# Mutating a nanobody against a Methylobacterium DUF2135 protein

The target is a DUF2135 domain-containing protein from Methylobacterium, possibly one domain of the full protein.

Target sequence: MRTLAAVCLIALLCAGPATAEDFWSGSKSSLKAAAAAGTQALGEYEAAERAASEAWERLPFAARRAMFVSRKAALYGDYERRPSNVFAPGEPLMSYVEPVGFGYRKAGDTYTFEGTIDFAIKKRSGEVLGEQKAFQSYSLSTHARAREFFLNLTLSLSGAPPGDYVLVFTLNDTVRRASAEVEQPFTIQGEAAQTP

The binder is a 123-residue nanobody, starting from: EVQLVESGGGLVQAGGSLRLSCAASGFTVDGYLMGWYRQAPGKQRVVVASIDRFFPPSYSNSVKGRFTISRDNAKNTVYLQMNSLKPEDTAVYYCAKRPILEVDTTGKDNIYWGQGTQVTVSS

Computed backbone of the complex, before any changes:
């Protein structure tokens, strides 16, 4: 939760195989065979990661997942999809969003990705009730091209009347200078359906 | 630097009126969910009224019809007009600033509080 969900499979990369010499200090041929198998598997995994990174560079910047959730996610993938988009008056709207295809700026051995978020609230009829550009920003720097990134978005309003609305987010990747728009329709229900 | 300065509290007899002011600096009030909260001795701080630029103000059931929250963007100030005051309204009243939309990976609330102003309603 405390990371911007930039935690990737770093543990596997940081674990690194024991060096061949470390393996060779133990039992004879069976340890050597295990070490060789482990080294080959890690090499294959790292090659797949490089291929994934190349594929990532070809992705458009987009939101792969965007949904209303019943609680804030603590980690990437730790979402609990809300069963409906119907809210009681005054109930916070919580969303989970996974941006993908965002760019990196490299400085030395660190990689930085960053962006801003705009939002708007509309009636489902299309009437724009208001908007705010570059409402919030994010920036994360790590020694890896982190791909496991997510955002918790919580919308708190003073008191929307019962009705049908659309929450619109625009994610702006400031490194690639690209944007992705997410529309999340929602309904505010009347007092009789409210469970304060 | 963000600051919220409440004023207008004091002692008033039941049935009377007070107007609280929350002068803000370091940000523009119409960009946020602004609110008045109150805390009676030994109790939790609870919301009384809130206002944003998208929807009509919201009120707790205990103050509906008696209290009015308003915003003056030119003065960057939020007000709470309190009419028909009751002894039960006795509390420290706090102005609060919170994001309309929060983006985080931490789960912490980003509420900025003023220092509070005492309202005492005598019977």
């Amino acid at each position: 939760m405390r990371t911007l969900a930039a935690v990737c499979l770093i543990a596997l990369l940081c674990a690194g195989p024991a060096t061949a010499e470390d393996f060779w200090s133990g039992s004879k041929s069976s340890l050597k065979a295990a070490a060789a198998a482990g080294t080959q598997a890690l090499g294959e995994y790292e090659a797949a990661e490089r291929a994934a990174s190349e594929a990532w560079e070809r992705l458009p910047f987009a939101a792969r997942r965007a949904m209303f959730v019943s609680r804030k996610a603590a980690l990437y993938g730790d979402y609990e999809r809300r069963p409906s988009n119907v809210f009681a008056p005054g109930e916070p709207l919580m969303s989970y969003v996974e941006p993908v295809g965002f760019g990196y700026r490299k400085a030395g051995d660190t990689y930085t990705f960053e962006g801003t978020i705009d939002f708007a609230i509309k009636k489902r009829s299309g009437e724009v009730l208001g908007e705010q550009k570059a409402f919030q920003s994010y920036s994360l720097s790590t020694h890896a091209r982190a791909r496991e990134f997510f955002l918790n978005l919580t919308l708190s309003l003073s008191g929307a009347p019962p009705g049908d609305y659309v929450l619109v987010f625009t994610l702006n990747d400031t490194v690639r200078r690209a944007s992705a728009e997410v529309e999340q329709p929602f309904t505010i229900q009347g007092e009789a359906a409210q469970t304060p | 630097e963000v600051q919220l300065v409440e004023s207008g509290g004091g002692l008033v007899q039941a049935g009377g009126s007070l107007r609280l002011s929350c002068a803000a600096s370091g940000f523009t009030v119409d960009g946020y969910l602004m609110g008045w909260y109150r805390q009676a001795p030994g109790k939790q701080r609870v919301v009384v009224a809130s206002i944003d630029r998208f929807f009509p103000p919201s009120y707790s059931n205990s103050v509906k019809g008696r209290f009015t929250i308003s915003r003056d963007n030119a003065k960057n100030t939020v007000y709470l007009q309190m009419n028909s005051l009751k002894p039960e309204d006795t509390a420290v009243y706090y102005c609060a600033k919170r994001p309309i939309l929060e983006v985080d990976t931490t789960g912490k609330d980003n509420i900025y509080w003023g220092q509070g102003t005492q309202v005492t309603v005598s019977s």

Numbering is sequential along each chain and follows no antibody scheme. The site centres on the target strand from Leu151 to Leu155, the loop after it, and neighbouring hydrophobic residues such as Ile117, Phe119 and Leu129. The nanobody's CDR3 pairs with the strand through backbone hydrogen bonds, while CDR2 lies against the loop around target Ser158.

All structures and outcomes here are predictions, with no affinity measurements behind them. Each variant is made from, and compared with, the best design so far, called the incumbent.

## CDR3 near target Lys72 and Asn152

Thr105Ala is predicted to be neutral, and the starting design remains the incumbent. Threonine and alanine both only graze target Phe150 and Asn152, which suggests that the threonine contributes little. Elsewhere, binder Ser50 gains a hydrogen bond to target Ser158 as binder Asp52 loses one.

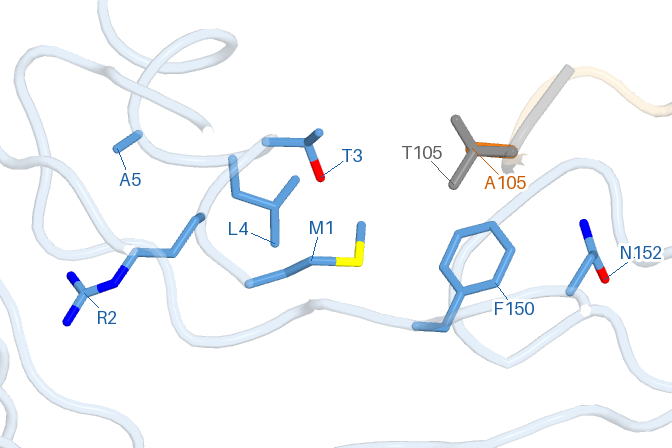
Thr105Ala near target Phe150, Asn152 and the N-terminus, with the old side chain in gray, the new one in orange and target residues in blue. Each close-up shows one of several predicted models, with close polar atoms joined by dashes; the description keeps to bonds found in a majority of the models.

Asp104Tyr scores level with the incumbent and is not kept. The aspartate forms a salt bridge with target Lys72 and uses its backbone to bond to Asn152. Tyrosine trades these for a hydrogen bond to the backbone of target Phe150. The contacts do not explain why that exchange costs so little.

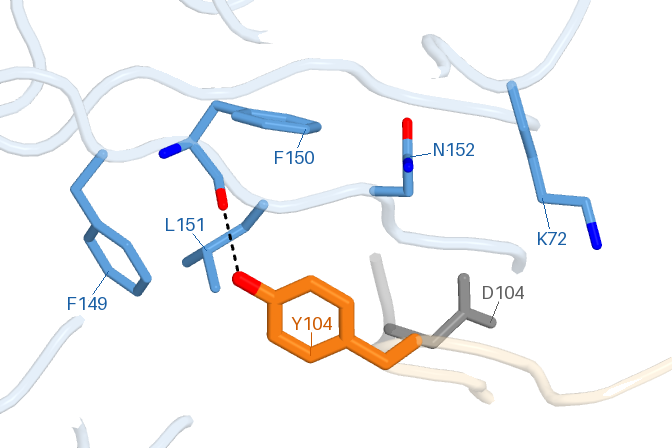
Asp104Tyr with target Lys72 and Phe149 through Asn152.

Lys108Ile is predicted to be deleterious. The lysine only brushes target Lys72, yet with isoleucine the nanobody cannot be placed reliably. A branched hydrophobic residue may disturb the shape of CDR3, but no contact confirms this.

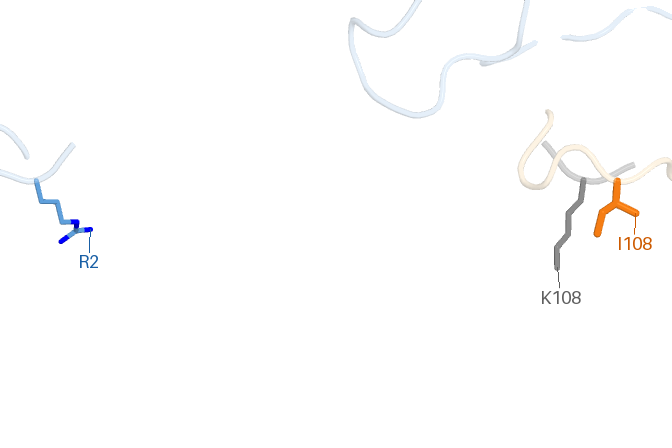
Lys108Ile with target Arg2.

Thr105Ile scores below the incumbent. The threonine's light contact with target Phe150 and Asn152 gives way to an uncertain binding mode. Since alanine is tolerated here, added bulk is a likelier cause than loss of the hydroxyl.

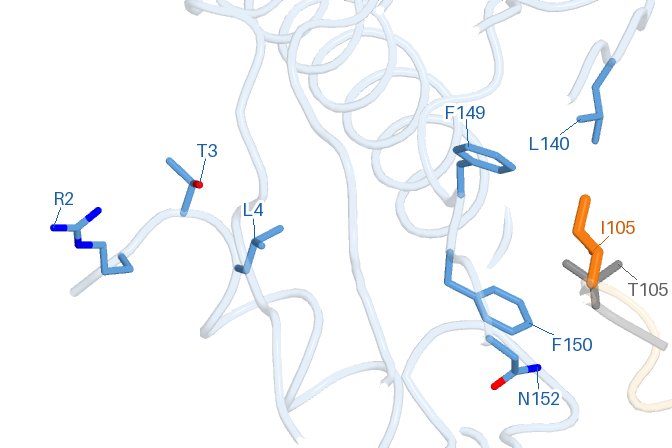
Thr105Ile with target residues including Leu140, Phe149, Phe150 and Asn152.

## CDR2 beside target Ser158

Ser58Phe scores far above the starting design and becomes the incumbent. The serine rests against target Ser158 and hydrogen-bonds to its backbone. Phenylalanine gives up that bond but keeps the packing and reaches a second target loop at Pro89 and Gly90, so the ring plausibly covers surface that serine is too short to reach.

Nearby, binder Pro56 gains a backbone hydrogen bond with target Gly159, and in CDR3 Asp104 engages target Asn152 more closely. These gains appear to outweigh lost contacts with target Ile121, Gln136 and Leu151.

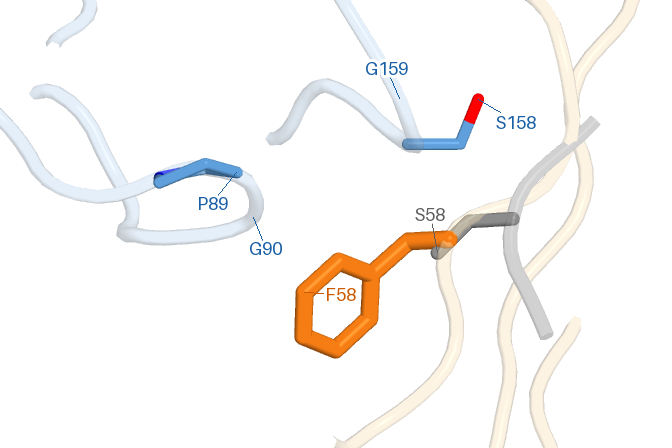
Ser58Phe with target Pro89, Gly90, Ser158 and Gly159.

## CDR3 along target Thr154 to Ser156

Arg98Glu is predicted to be strongly deleterious. The arginine lies against target Ser156, whereas glutamate finds no lasting partner, and binder Asp104 stops packing against target Asn152. Reversing the charge may also unsettle a CDR3 that already carries several acidic residues.

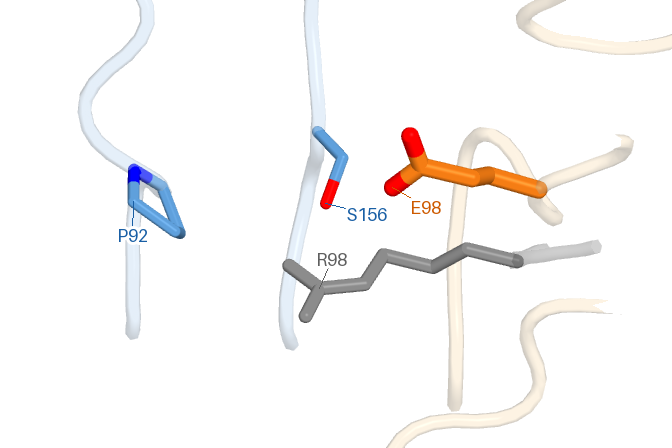
Arg98Glu with target Pro92 and Ser156.

Leu101Tyr + Glu102Ser scores far below the incumbent. The leucine sits among target Ile117, Phe119, Phe135, Leu155 and Phe169. Tyrosine picks up target Leu153 but loses Ile117, Phe169 and a backbone hydrogen bond to Gln136. At binder position 102, serine preserves the backbone pairing with target Thr154 but drops the glutamate's salt bridge to Lys72. A poorer hydrophobic fit and a missing charge are both plausible causes, and this variant cannot separate them.

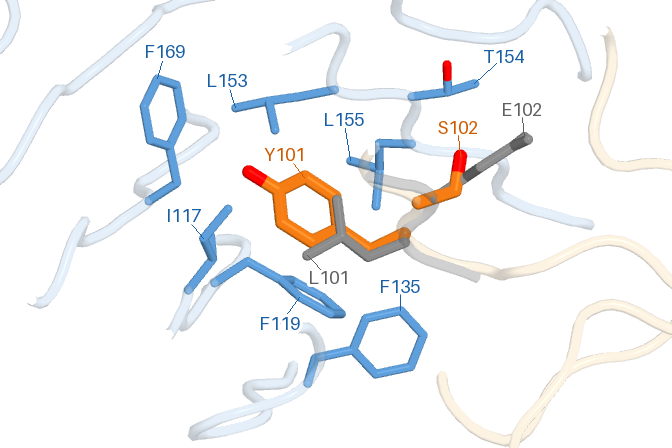
Leu101Tyr + Glu102Ser with target Ile117, Phe119, Phe135, Leu153 through Leu155, and Phe169.

Pro99Ala is predicted to be beneficial and joins Ser58Phe in the incumbent. Both proline and alanine only skim target Gln136 and Ser156, and binder Leu101 loses its contact with target Phe169, so the contacts do not account for the gain. One possibility is that removing the proline ring lets the adjoining backbone settle more easily along the target strand.

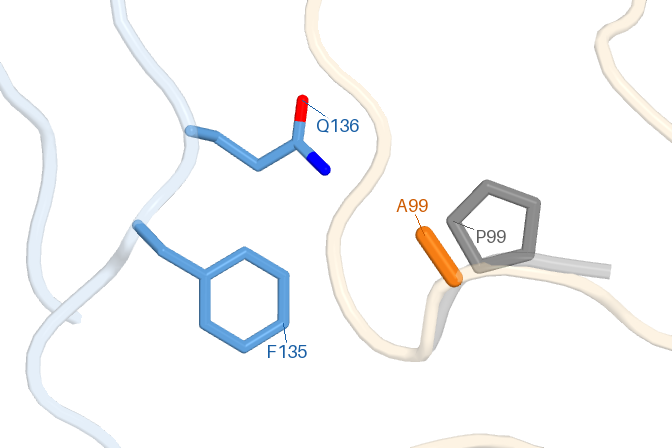
Pro99Ala with target Phe135 and Gln136.

## Aromatic residues and the flanking loops

Phe58Tyr is predicted to be neutral, so phenylalanine stays. Tyrosine retains the contact with target Ser158 but leaves Pro89 and Gly90, while binder Val103 gains target Leu151. Either ring seems to serve, which cautions against crediting the earlier gain entirely to those two loop residues.

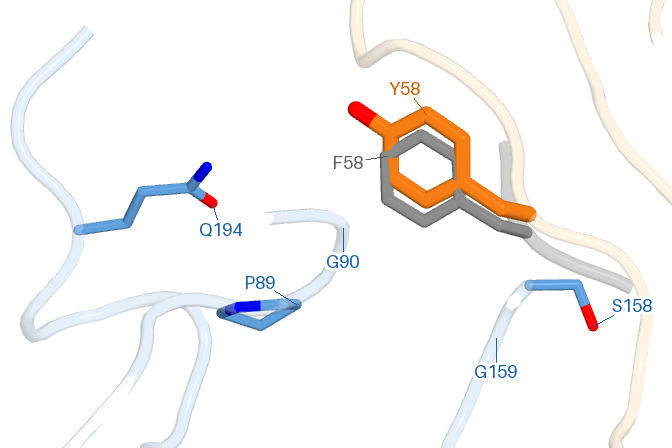
Phe58Tyr with target Pro89, Gly90, Ser158, Gly159 and Gln194.

Tyr32Arg + Gly107Phe scores far below the incumbent. Beforehand, Tyr32 in CDR1 has no consistent target partner, and Gly107 in CDR3 lightly touches target Lys72, Ala73 and Asn152. Afterwards the model finds no dependable arrangement of the complex. A large ring replacing glycine could crowd or reshape CDR3, but the new arginine could also be responsible.

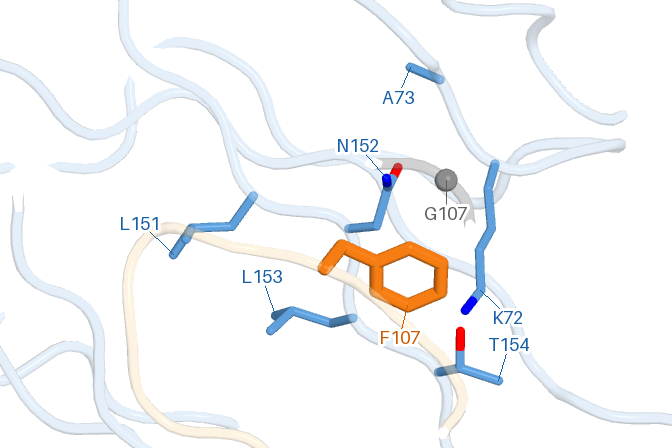
Gly107Phe, laid onto the earlier design's pose, with target Lys72, Ala73 and Leu151 through Thr154.

Phe55His, in CDR2, is predicted to be deleterious. The phenylalanine occupies a largely hydrophobic patch formed by target Ile121, Leu129, Leu157, Gly159, Ala160, Pro161 and Tyr165. Histidine packs only against target Ser158. Its smaller, more polar ring probably suits the patch poorly, and extra packing by binder Ile100 and Leu101 does not make up the difference.

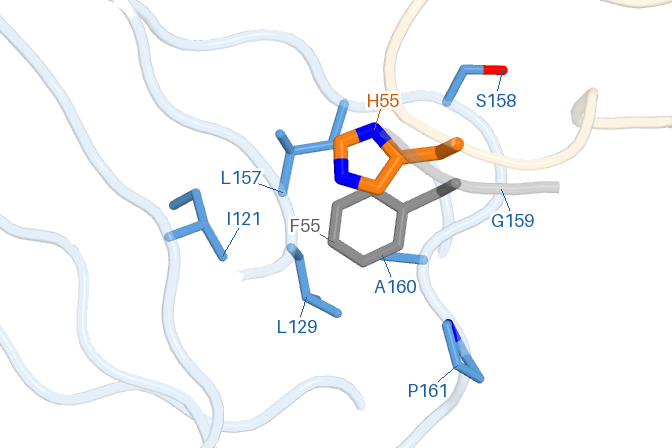
Phe55His with target Ile121, Leu129 and Leu157 through Pro161.

## CDR3 around target Leu151 to Leu153

Val103Ser scores far below the incumbent. The valine nestles against target Ile117, Gln136 and Leu153, and serine keeps only Gln136. A small polar side chain likely leaves the two hydrophobic residues poorly covered.

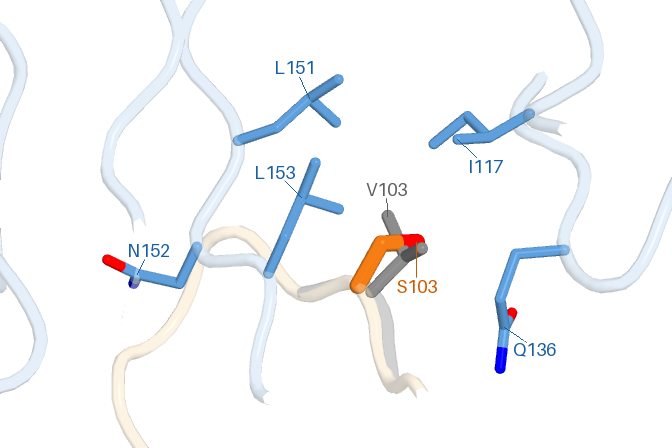
Val103Ser with target Ile117, Gln136 and Leu151 through Leu153.

For Gly107His, the prediction is strongly deleterious. Histidine makes no stable contact where glycine sat lightly against the target. Its neighbours lose contacts too: binder Asp104 gives up packing and a hydrogen bond with target Asn152, and binder Asp109 loses its salt bridge to target Lys72. This suggests that the loop needs glycine's small size or backbone freedom, in keeping with the variant that contained Gly107Phe.

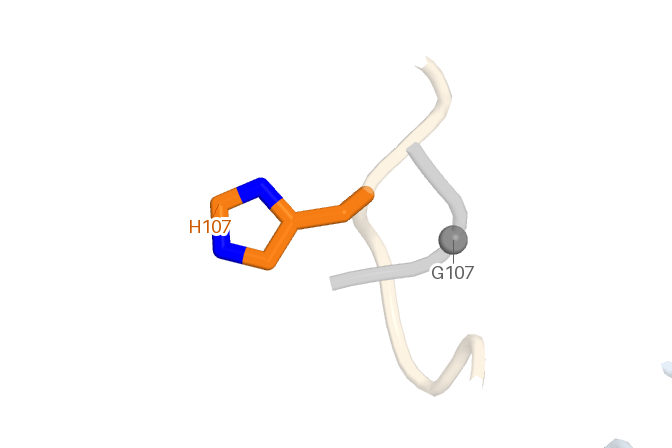
Gly107His, with the old binder laid onto the new pose and no target residue close enough to draw.

Val103Gln also scores far below the incumbent. Glutamine reaches target Gln136, Leu151 and Leu153 but, like serine, misses Ile117. Both variants also cost binder Phe58 its contact with target Gly90. With a smaller and a larger polar residue both disfavored, valine's compact nonpolar shape is probably what matters.

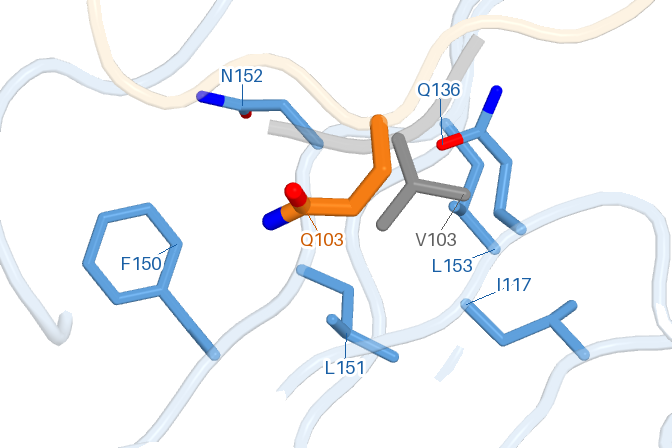
Val103Gln with target Ile117, Gln136 and Phe150 through Leu153.

## CDR1 and CDR2 between target Gln132 and Gly159

Gly31Asp + Asp52Asn scores above the incumbent, and both mutations are carried forward. In CDR1, position 31 goes from a glancing contact with target Gln132 to a hydrogen bond made through its own backbone. In CDR2, the aspartate's hydrogen bonds to target Ser158 disappear, leaving asparagine in only light contact. Binder Phe54 also gains packing against target Gln132. The benefit could come from the closer fit there or from removing a charge that is costly to bury, but neither mutation is tested alone.

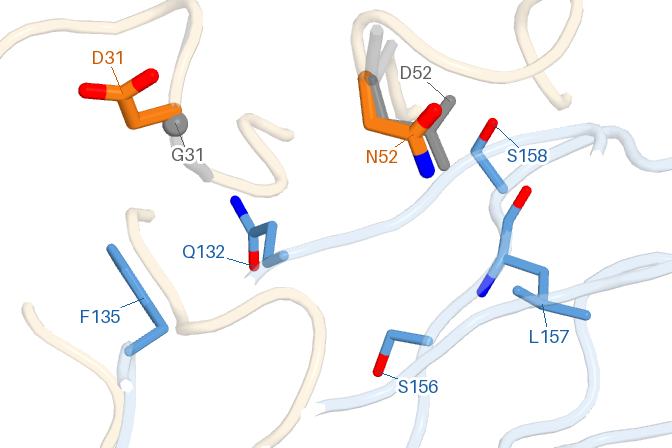
Gly31Asp + Asp52Asn with target Gln132, Phe135 and Ser156 through Ser158.

Phe54Tyr + Pro57Arg is predicted to be strongly deleterious. The phenylalanine lies across target Phe119 and Gly130 through Gln132. Tyrosine keeps only the packing against Gly130 and adds a hydrogen bond to the backbone of Glu131. Binder position 57 has little contact either way, but neighbouring Pro56 loses its backbone hydrogen bonds to target Ser158 and Gly159. The hydroxyl may displace the ring, or the loss of proline may loosen CDR2, and the two effects cannot be told apart.

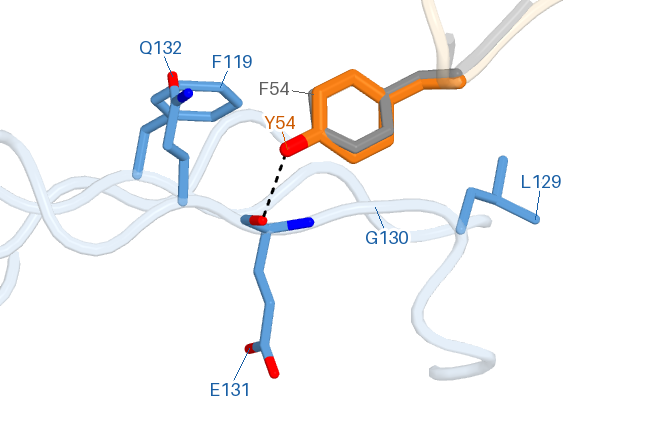
Phe54Tyr with target Phe119 and Leu129 through Gln132.

## The whole interface

The best design carries Gly31Asp + Asp52Asn + Ser58Phe + Pro99Ala. It scores far above the starting nanobody, and its interface is predicted with confidence.

Final sequence: EVQLVESGGGLVQAGGSLRLSCAASGFTVDDYLMGWYRQAPGKQRVVVASINRFFPPFYSNSVKGRFTISRDNAKNTVYLQMNSLKPEDTAVYYCAKRAILEVDTTGKDNIYWGQGTQVTVSS

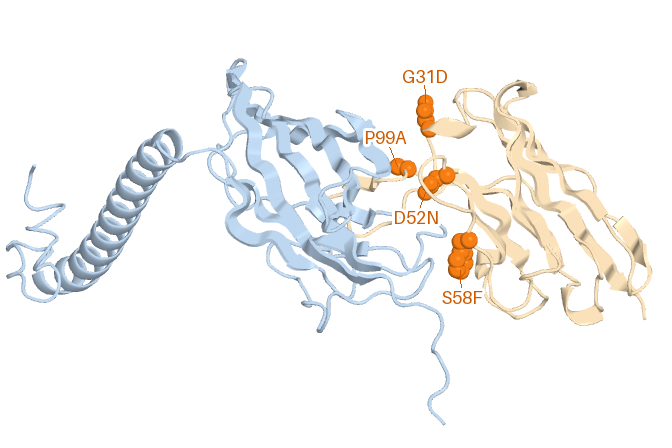
The final complex, with the target in pale blue, the binder in pale orange and side chains that differ from the start as orange spheres.

The predictions favor a CDR3 whose backbone at positions 100, 102 and 104 pairs with target Ser156, Thr154 and Asn152. Aliphatic side chains at binder Ile100, Leu101 and Val103 cover the adjacent hydrophobic surface, with the clearest evidence for valine. Binder Glu102, Asp104 and Asp109 form salt bridges with target Lys72, although position 104 tolerates tyrosine. Around this segment, the favored binder residues are Arg98, Ala99, Gly107, Lys108 and a small side chain at 105.

In CDR2, the predictions favor phenylalanine at 55 for the patch around target Ile121 and Leu129, and phenylalanine or tyrosine at 58 beside target Ser158. Adopting binder Asp31 with Asn52, and retaining Phe54 with Pro57, are each supported only as a pair.

The binder changes predicted to be deleterious, and so best avoided, are polar replacements at 55 or 103, added bulk at 105 or 107, charge reversal at 98, isoleucine at 108, and Leu101Tyr + Glu102Ser. Several of these positions hardly meet the target, so the predictions appear to favor preserving loop shape as well as direct contacts.